Side-chain replacements in a nanobody directed at an IrrE N-terminal-like domain

The site on this Lachnospiraceae protein, which contains an IrrE N-terminal-like domain, mixes nonpolar side chains with charged and polar ones across helices, strands and loops. A binder has to cover the nonpolar surface while leaving the neighboring polar groups with water or a hydrogen-bond partner. All structures and binding outcomes described here are computed, not measured at the bench.

Target sequence: MADSGKVFERLVHLATSKGIIVRFAPLQAYDARLKGNRIAIRQGLPTIEDINYNLAHELAHLYLHYDKGDTVNSKFNEQYEEQADRAAKMLLEVIA

Starting nanobody (VHH): QVQLVESGGGLVQAGGSLRLSCAASGSLGTILMKGWYRQAPGKERELVAAIYAGGFTVYADSVKGRFTISRDNAKNTVYLQMNSLKPEDTAVYYCNFLIQERVGLTKEVNQYWGKGTPVTVSS

A model of the two together, with the target as the first chain:
Amino acid sequence: MADSGKVFERLVHLATSKGIIVRFAPLQAYDARLKGNRIAIRQGLPTIEDINYNLAHELAHLYLHYDKGDTVNSKFNEQYEEQADRAAKMLLEVIA
Amino acid sequence: QVQLVESGGGLVQAGGSLRLSCAASGSLGTILMKGWYRQAPGKERELVAAIYAGGFTVYADSVKGRFTISRDNAKNTVYLQMNSLKPEDTAVYYCNFLIQERVGLTKEVNQYWGKGTPVTVSS
């Protein structure tokens, strides 16, 4: 598999190509969050693989759910999260 | 331990320039990203610019065209050249390194932050 540090940079490059700023923040409730044109990643995630998974997951929301409004508080939240999880896994395999 | 030391901040008139430096010391693993954040009083810390191991750079929209991030890998140093400064650039500027380190048989990623260097841009 590809070096996870290179995967990280590729994911950031993809986010940037879509106008998304990737930053680290002391998030309380989430490991990562897409809001507007920003993806925040929780400080203190223990491995680069965890960072990559969470970044890929938020990018999946950008592609799948950008037109669904507030997905976090939706009655369909569990479905949206499962969809994002599956897409993130595919993204990580392709980008690796 | 990794320590980050910022320098180059200060008071400057609007339209002026400053160059920030941040040097990392200690036992360094693989540096994945070097960056600059800033925090104005009463506001959340925001990303200003970052440079990744492969040389890819990103900038906040508010600083594009005015600020340039650069690095000297031999010195484990990151720079921020700030031109055409505006009063809204007034903040404490923090450097940030994302470093992957081997701990026994595992690999861990850690973030390191400097103590900050104040920048004041007067109108």

Residues are numbered sequentially along each chain, not by an antibody convention. In the starting model, nanobody CDR2 lies along the target helix bearing Phe8, Glu9, Val12, His13 and Thr16. CDR1 meets target Phe24 and Ile48, framework Tyr37 meets the strand at target Arg23 and Phe24, and CDR3 reaches target Phe8, Phe24, Ile51 and the loop from Gln43 to Thr47. Every replacement is in the nanobody, and each design is compared with the parent sequence, meaning the best one up to that point.

(1) The CDR3 design p.Gln100Tyr/p.Gln111Leu is predicted to be neutral, and the parent sequence is kept. Gln100 only grazes target Ile48, and tyrosine finds no lasting contact. Leu111 lies against target Phe24 and Gln43 just as glutamine does, while nanobody Trp113 gains a hydrogen bond to Gln43. Position 111 therefore seems able to do without its amide.

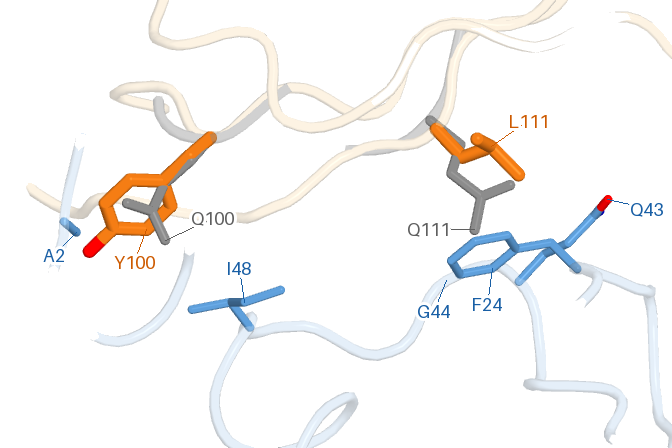
Replacements p.Gln100Tyr/p.Gln111Leu near target Phe24, Gln43 and Ile48, with old side chains gray, new ones orange and target residues blue. Here and below, any dashes link polar atoms that lie close in one sampled model; the discussion ignores those that don't recur across predictions.

(2) The design p.Phe56Tyr/p.Leu98Gly underperforms in silico by a wide margin. In the parent sequence, CDR2 Phe56 covers target Glu9, Val12, His13 and Thr16, and CDR3 Leu98 meets target Phe8 and Ile51. The variant cannot be placed reliably on the target. Glycine removes a nonpolar side chain and tyrosine adds a hydroxyl, so either could be responsible.

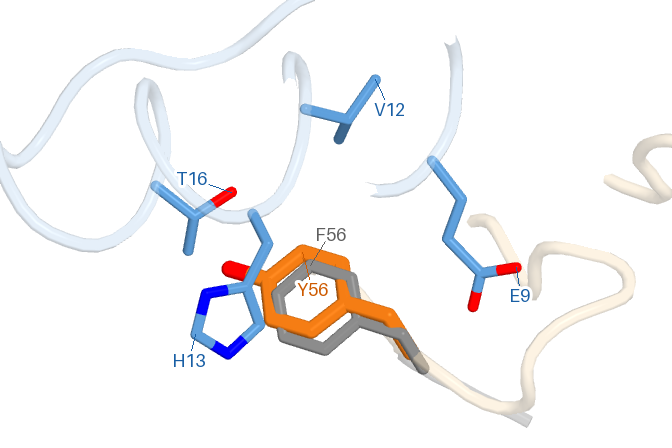
Replacement p.Phe56Tyr, overlaid on the parent pose, beside target Glu9, Val12, His13 and Thr16.

(3) The pair p.Tyr52Leu/p.Glu108Pro is predicted to impair binding severely. CDR2 Tyr52 rests against target Phe8, Glu9 and Val12, whereas CDR3 Glu108 merely brushes target Pro46. No dependable complex emerges. Leucine lacks the flat aromatic face, and proline may distort the loop next to nanobody Val109, whose backbone hydrogen-bonds to that of Pro46; the two effects cannot be separated.

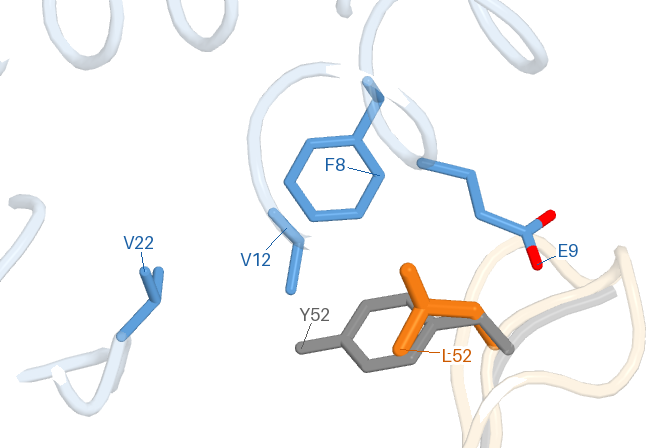
Replacement p.Tyr52Leu, superposed on the parent pose, with target Phe8, Glu9, Val12 and Val22.

(4) The calculation strongly disfavors p.Met33Arg/p.Phe56Thr. In the parent sequence, CDR1 Met33 lies against target Phe24 and Phe56 spans the helix, but the variant's position is uncertain. Arginine brings charge to a nonpolar contact and threonine covers far less surface than phenylalanine, both plausible costs.

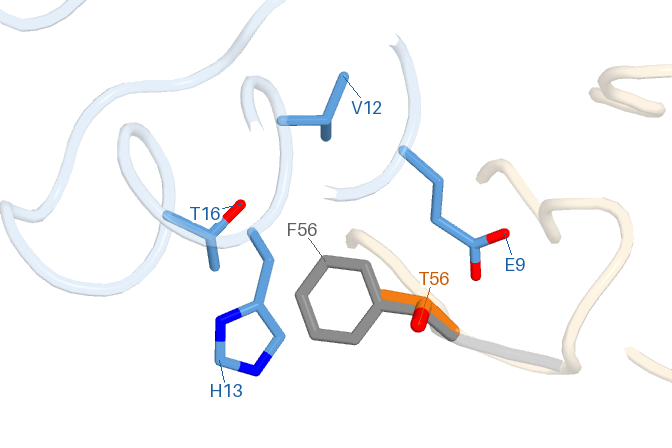
Replacement p.Phe56Thr, set onto the parent pose, near target Glu9, Val12, His13 and Thr16.

(5) The single replacement p.Tyr52His comes out far behind in the prediction, which yields no trustworthy arrangement of the two chains. Histidine is aromatic but smaller and more polar than tyrosine, and it probably makes a poorer cover for target Phe8 and Val12. An aromatic ring alone does not appear sufficient here.

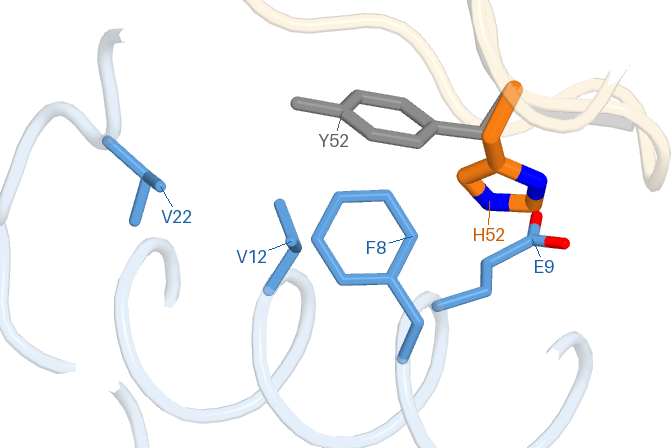
Replacement p.Tyr52His, overlaid on the parent pose, among target Phe8, Glu9, Val12 and Val22.

(6) In CDR2, p.Gly54Met is predicted to be highly deleterious. Methionine keeps the glycine's backbone hydrogen bond to target Glu9 and adds side-chain contacts with Lys6 and Glu9, and nanobody Ala53 also gains a backbone bond to Glu9. Elsewhere, however, Leu32 leaves target Ile48, Met33 leaves target Phe24, and Tyr37 loses its hydrogen bond to the Phe24 backbone. The long side chain seems to gain local contact at the expense of the fit across the site.

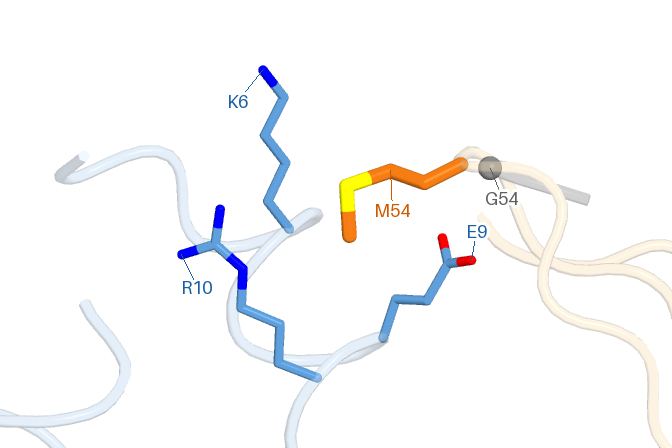
Replacement p.Gly54Met beside target Lys6, Glu9 and Arg10.

(7) The combination p.Leu32Ile/p.Phe56Asp is heavily disfavored by the calculation, and its placement is unresolved. Isoleucine changes the branching of the CDR1 side chain that meets target Ile48. Aspartate removes the ring from the helix and would put a negative charge near target Glu9. The second change looks harsher, but neither is tested alone.

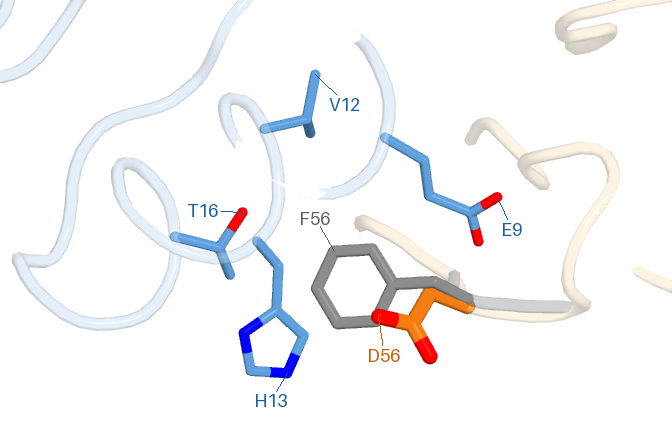
Replacement p.Phe56Asp, superposed on the parent pose, with target Glu9, Val12, His13 and Thr16.

(8) The design p.Tyr52Phe greatly underperforms in silico. Only a hydroxyl is removed from the ring that contacts target Phe8, Glu9 and Val12, yet the model no longer settles on a convincing complex. Tyr52 shows no hydrogen bond to the target in the parent sequence, so the contacts do not explain this sensitivity.

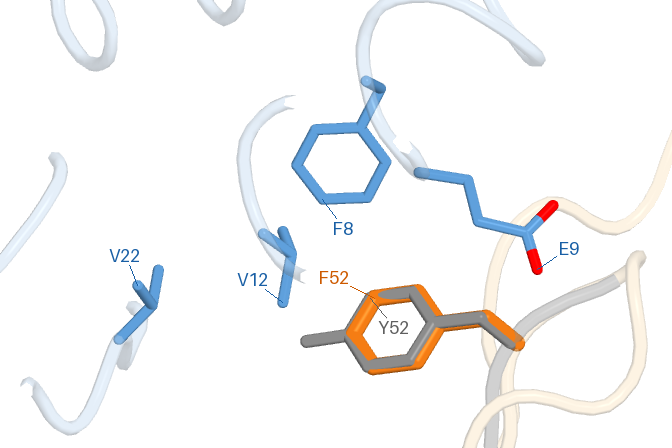
Replacement p.Tyr52Phe near target Phe8, Glu9, Val12 and Val22.

(9) In CDR3, p.Leu98Val is predicted to impair binding sharply. Leucine bridges target Phe8 and Ile51, while the valine variant has no well-supported position. Valine is also nonpolar, but it is shorter and branches nearer the backbone, which suggests that reach and shape matter here.

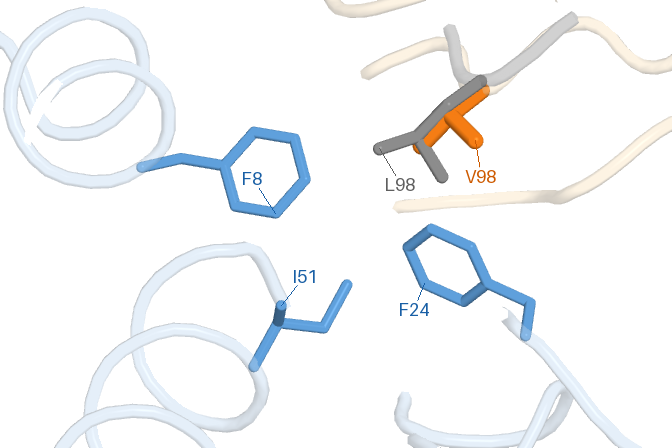
Replacement p.Leu98Val among target Phe8, Phe24 and Ile51.

(10) The replacement p.Gly54Ser outperforms the parent sequence in silico and is carried forward. Serine retains the backbone hydrogen bond to target Glu9 and adds another through its side chain. Nanobody Phe56 loses its own backbone bond to Glu9 and its contacts with Glu9 and Val12, but stays on His13 and Thr16. A small hydroxyl-bearing residue plausibly satisfies the carboxylate without the disruption seen with methionine.

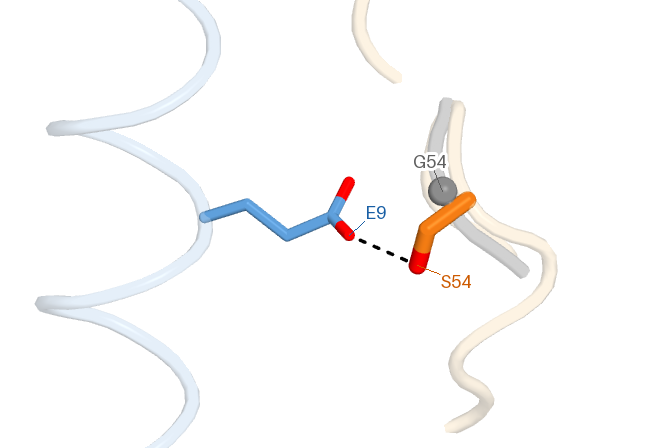
Replacement p.Gly54Ser next to target Glu9.

(11) Built on the Ser54 parent sequence, p.Tyr52Phe/p.Leu98Met comes out far behind in the prediction. The nanobody sits differently, with Phe52 keeping target Phe8 and Glu9, losing Val12, and reaching Gly5 and Ile48. Met98 contacts target Phe8 and Phe24, as Leu98 does in this parent. Since Phe52 alone was costly in design 8, the result says little about methionine.

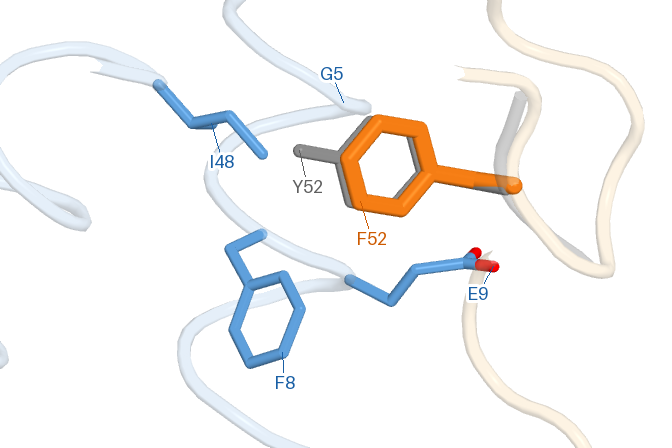
Replacement p.Tyr52Phe, with the parent nanobody laid onto the new pose, near target Gly5, Phe8, Glu9 and Ile48.

(12) The calculation strongly disfavors p.Phe56Ser. Phe56 now contacts only target His13 and Thr16, yet with serine in its place the complex cannot be modelled with confidence. Even this reduced patch appears to need a broad nonpolar side chain.

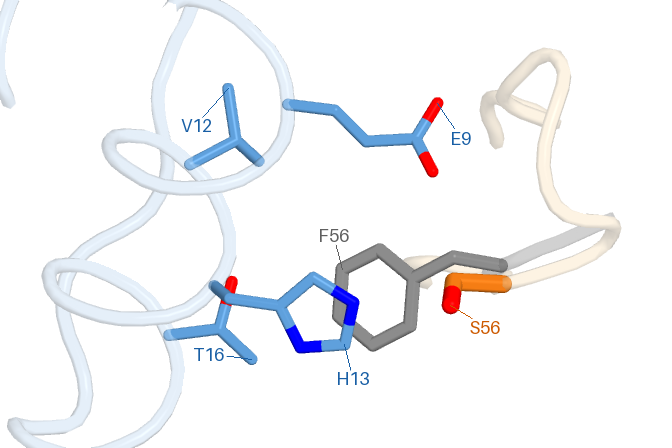
Replacement p.Phe56Ser, overlaid on the parent pose, beside target Glu9, Val12, His13 and Thr16.

(13) Tested alone, p.Phe56Tyr is predicted to be markedly deleterious. Tyrosine keeps the contact with target His13 but loses Thr16, and its hydroxyl makes no hydrogen bond to the target. The extra polar group may prevent the ring from seating properly. Every replacement tried at position 56 adds polarity, and none is in a favored design.

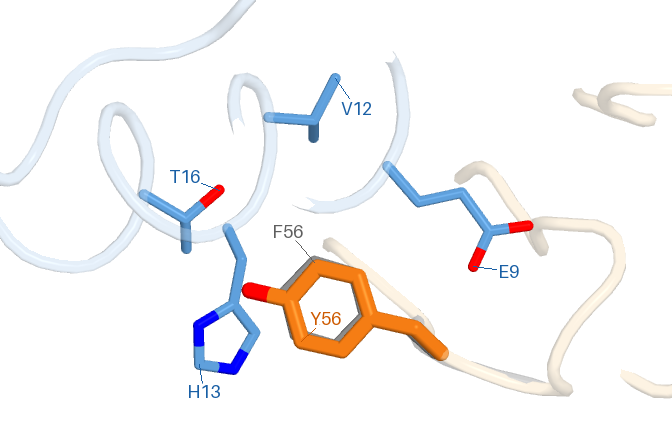
Replacement p.Phe56Tyr with target Glu9, Val12, His13 and Thr16.

(14) The pair p.Tyr59Leu/p.Gln111Leu is predicted to improve binding, and both replacements enter the parent sequence. CDR2 position 59 has only marginal contact with target Ile21 before and after. Gln111 contacts only target Phe24 in the Ser54 background, whereas Leu111 also reaches Gln43. Nanobody Leu98 regains target Ile51, and Trp113 hydrogen-bonds to Gln43. That bond also accompanies Leu111 in design 1, suggesting that leucine helps seat this end of CDR3. Design 1 was neutral, however, and neither replacement is isolated, so the gain belongs to the pair.

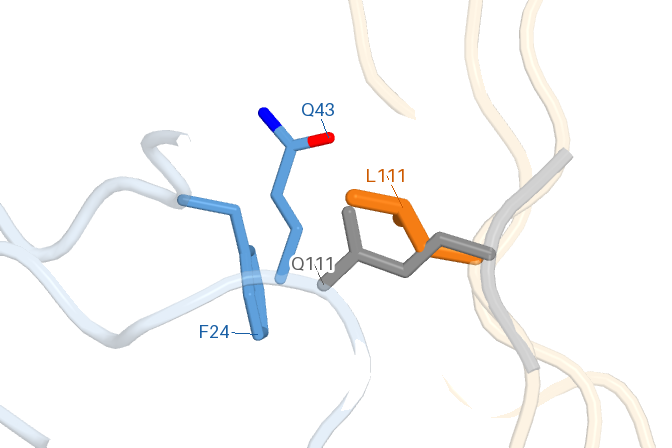
Replacement p.Gln111Leu beside target Phe24 and Gln43.

(15) In this new background, p.Tyr52Phe again underperforms badly in silico. The tyrosine still lies against target Phe8, Glu9 and Val12, and the phenylalanine variant has no reliable binding geometry. The changes accumulated elsewhere do not compensate for the missing hydroxyl.

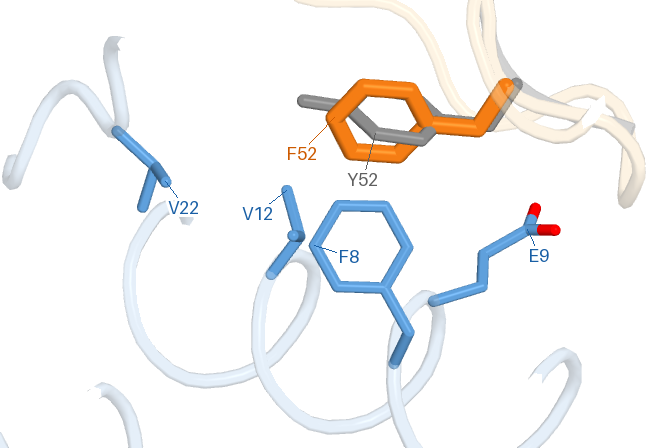
Replacement p.Tyr52Phe, superposed on the parent pose, among target Phe8, Glu9, Val12 and Val22.

(16) The CDR2 design p.Tyr52Phe/p.Ala53Ser is predicted to impair binding greatly. Ala53 only skims target Glu9, and adding a hydroxyl there while removing that of Tyr52 leaves the complex poorly defined. Serine does not rescue Phe52, and its own effect remains unknown.

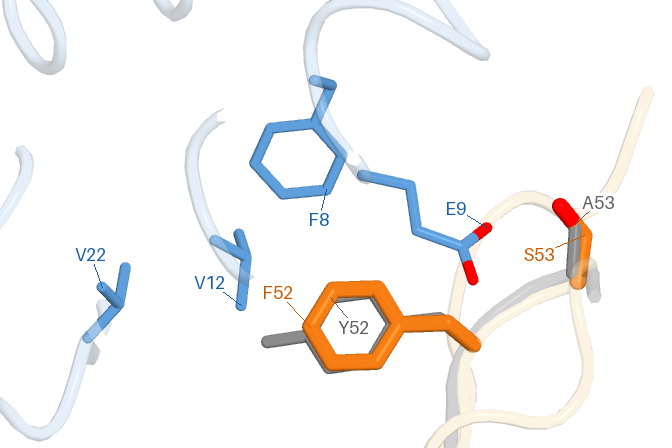
Replacements p.Tyr52Phe/p.Ala53Ser, set onto the parent pose, near target Phe8, Glu9, Val12 and Val22.

(17) The replacement p.Leu98Tyr comes out far behind in the prediction. Leucine sits among target Phe8, Phe24 and Ile51, and no credible docking is found with tyrosine. The larger, hydroxyl-bearing ring probably crowds this nonpolar cluster. Together with the valine result, this points to a narrow tolerance for size and shape.

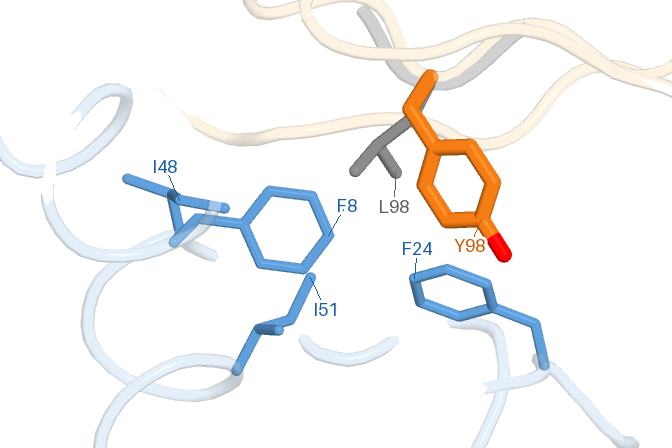
Replacement p.Leu98Tyr, overlaid on the parent pose, with target Phe8, Phe24, Ile48 and Ile51.

The best sequence overall is design 14, which carries p.Gly54Ser/p.Tyr59Leu/p.Gln111Leu. It outperforms the starting nanobody in silico, and its interface is predicted with confidence.

Final nanobody: QVQLVESGGGLVQAGGSLRLSCAASGSLGTILMKGWYRQAPGKERELVAAIYASGFTVLADSVKGRFTISRDNAKNTVYLQMNSLKPEDTAVYYCNFLIQERVGLTKEVNLYWGKGTPVTVSS

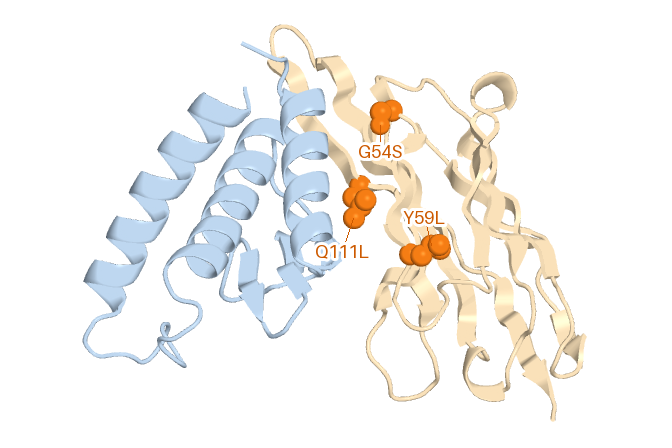
The final complex, with the target pale blue, the nanobody pale orange and side chains that differ from the start shown as orange spheres.

For this target, the predictions favor closely fitted side chains at nanobody positions 52, 56 and 98. Position 52 prefers tyrosine against target Phe8, Glu9 and Val12, with neither histidine nor phenylalanine an adequate substitute. Position 56 prefers an unsubstituted phenyl ring over target His13 and Thr16, and position 98 prefers leucine among target Phe8, Phe24 and Ile51. Beside target Glu9, position 54 does best with serine, a small hydrogen-bond donor. Leu111, against target Phe24 and Gln43, is favored in combination with Leu59.

The modelled interface also includes nanobody Leu32 on target Ile48, Met33 on Phe24 and Leu47 on Ile21, with hydrogen bonds from nanobody Tyr37 to the target Phe24 backbone, Val109 to the Pro46 backbone and Trp113 to Gln43. None of these nanobody residues is varied alone, so their individual weight is unknown. The predictions argue against removing the hydroxyl at 52, placing a long side chain at 54, adding polarity at 56, or making 98 shorter or bulkier, and against new local contacts that come at the cost of those with target Phe24 and Ile48.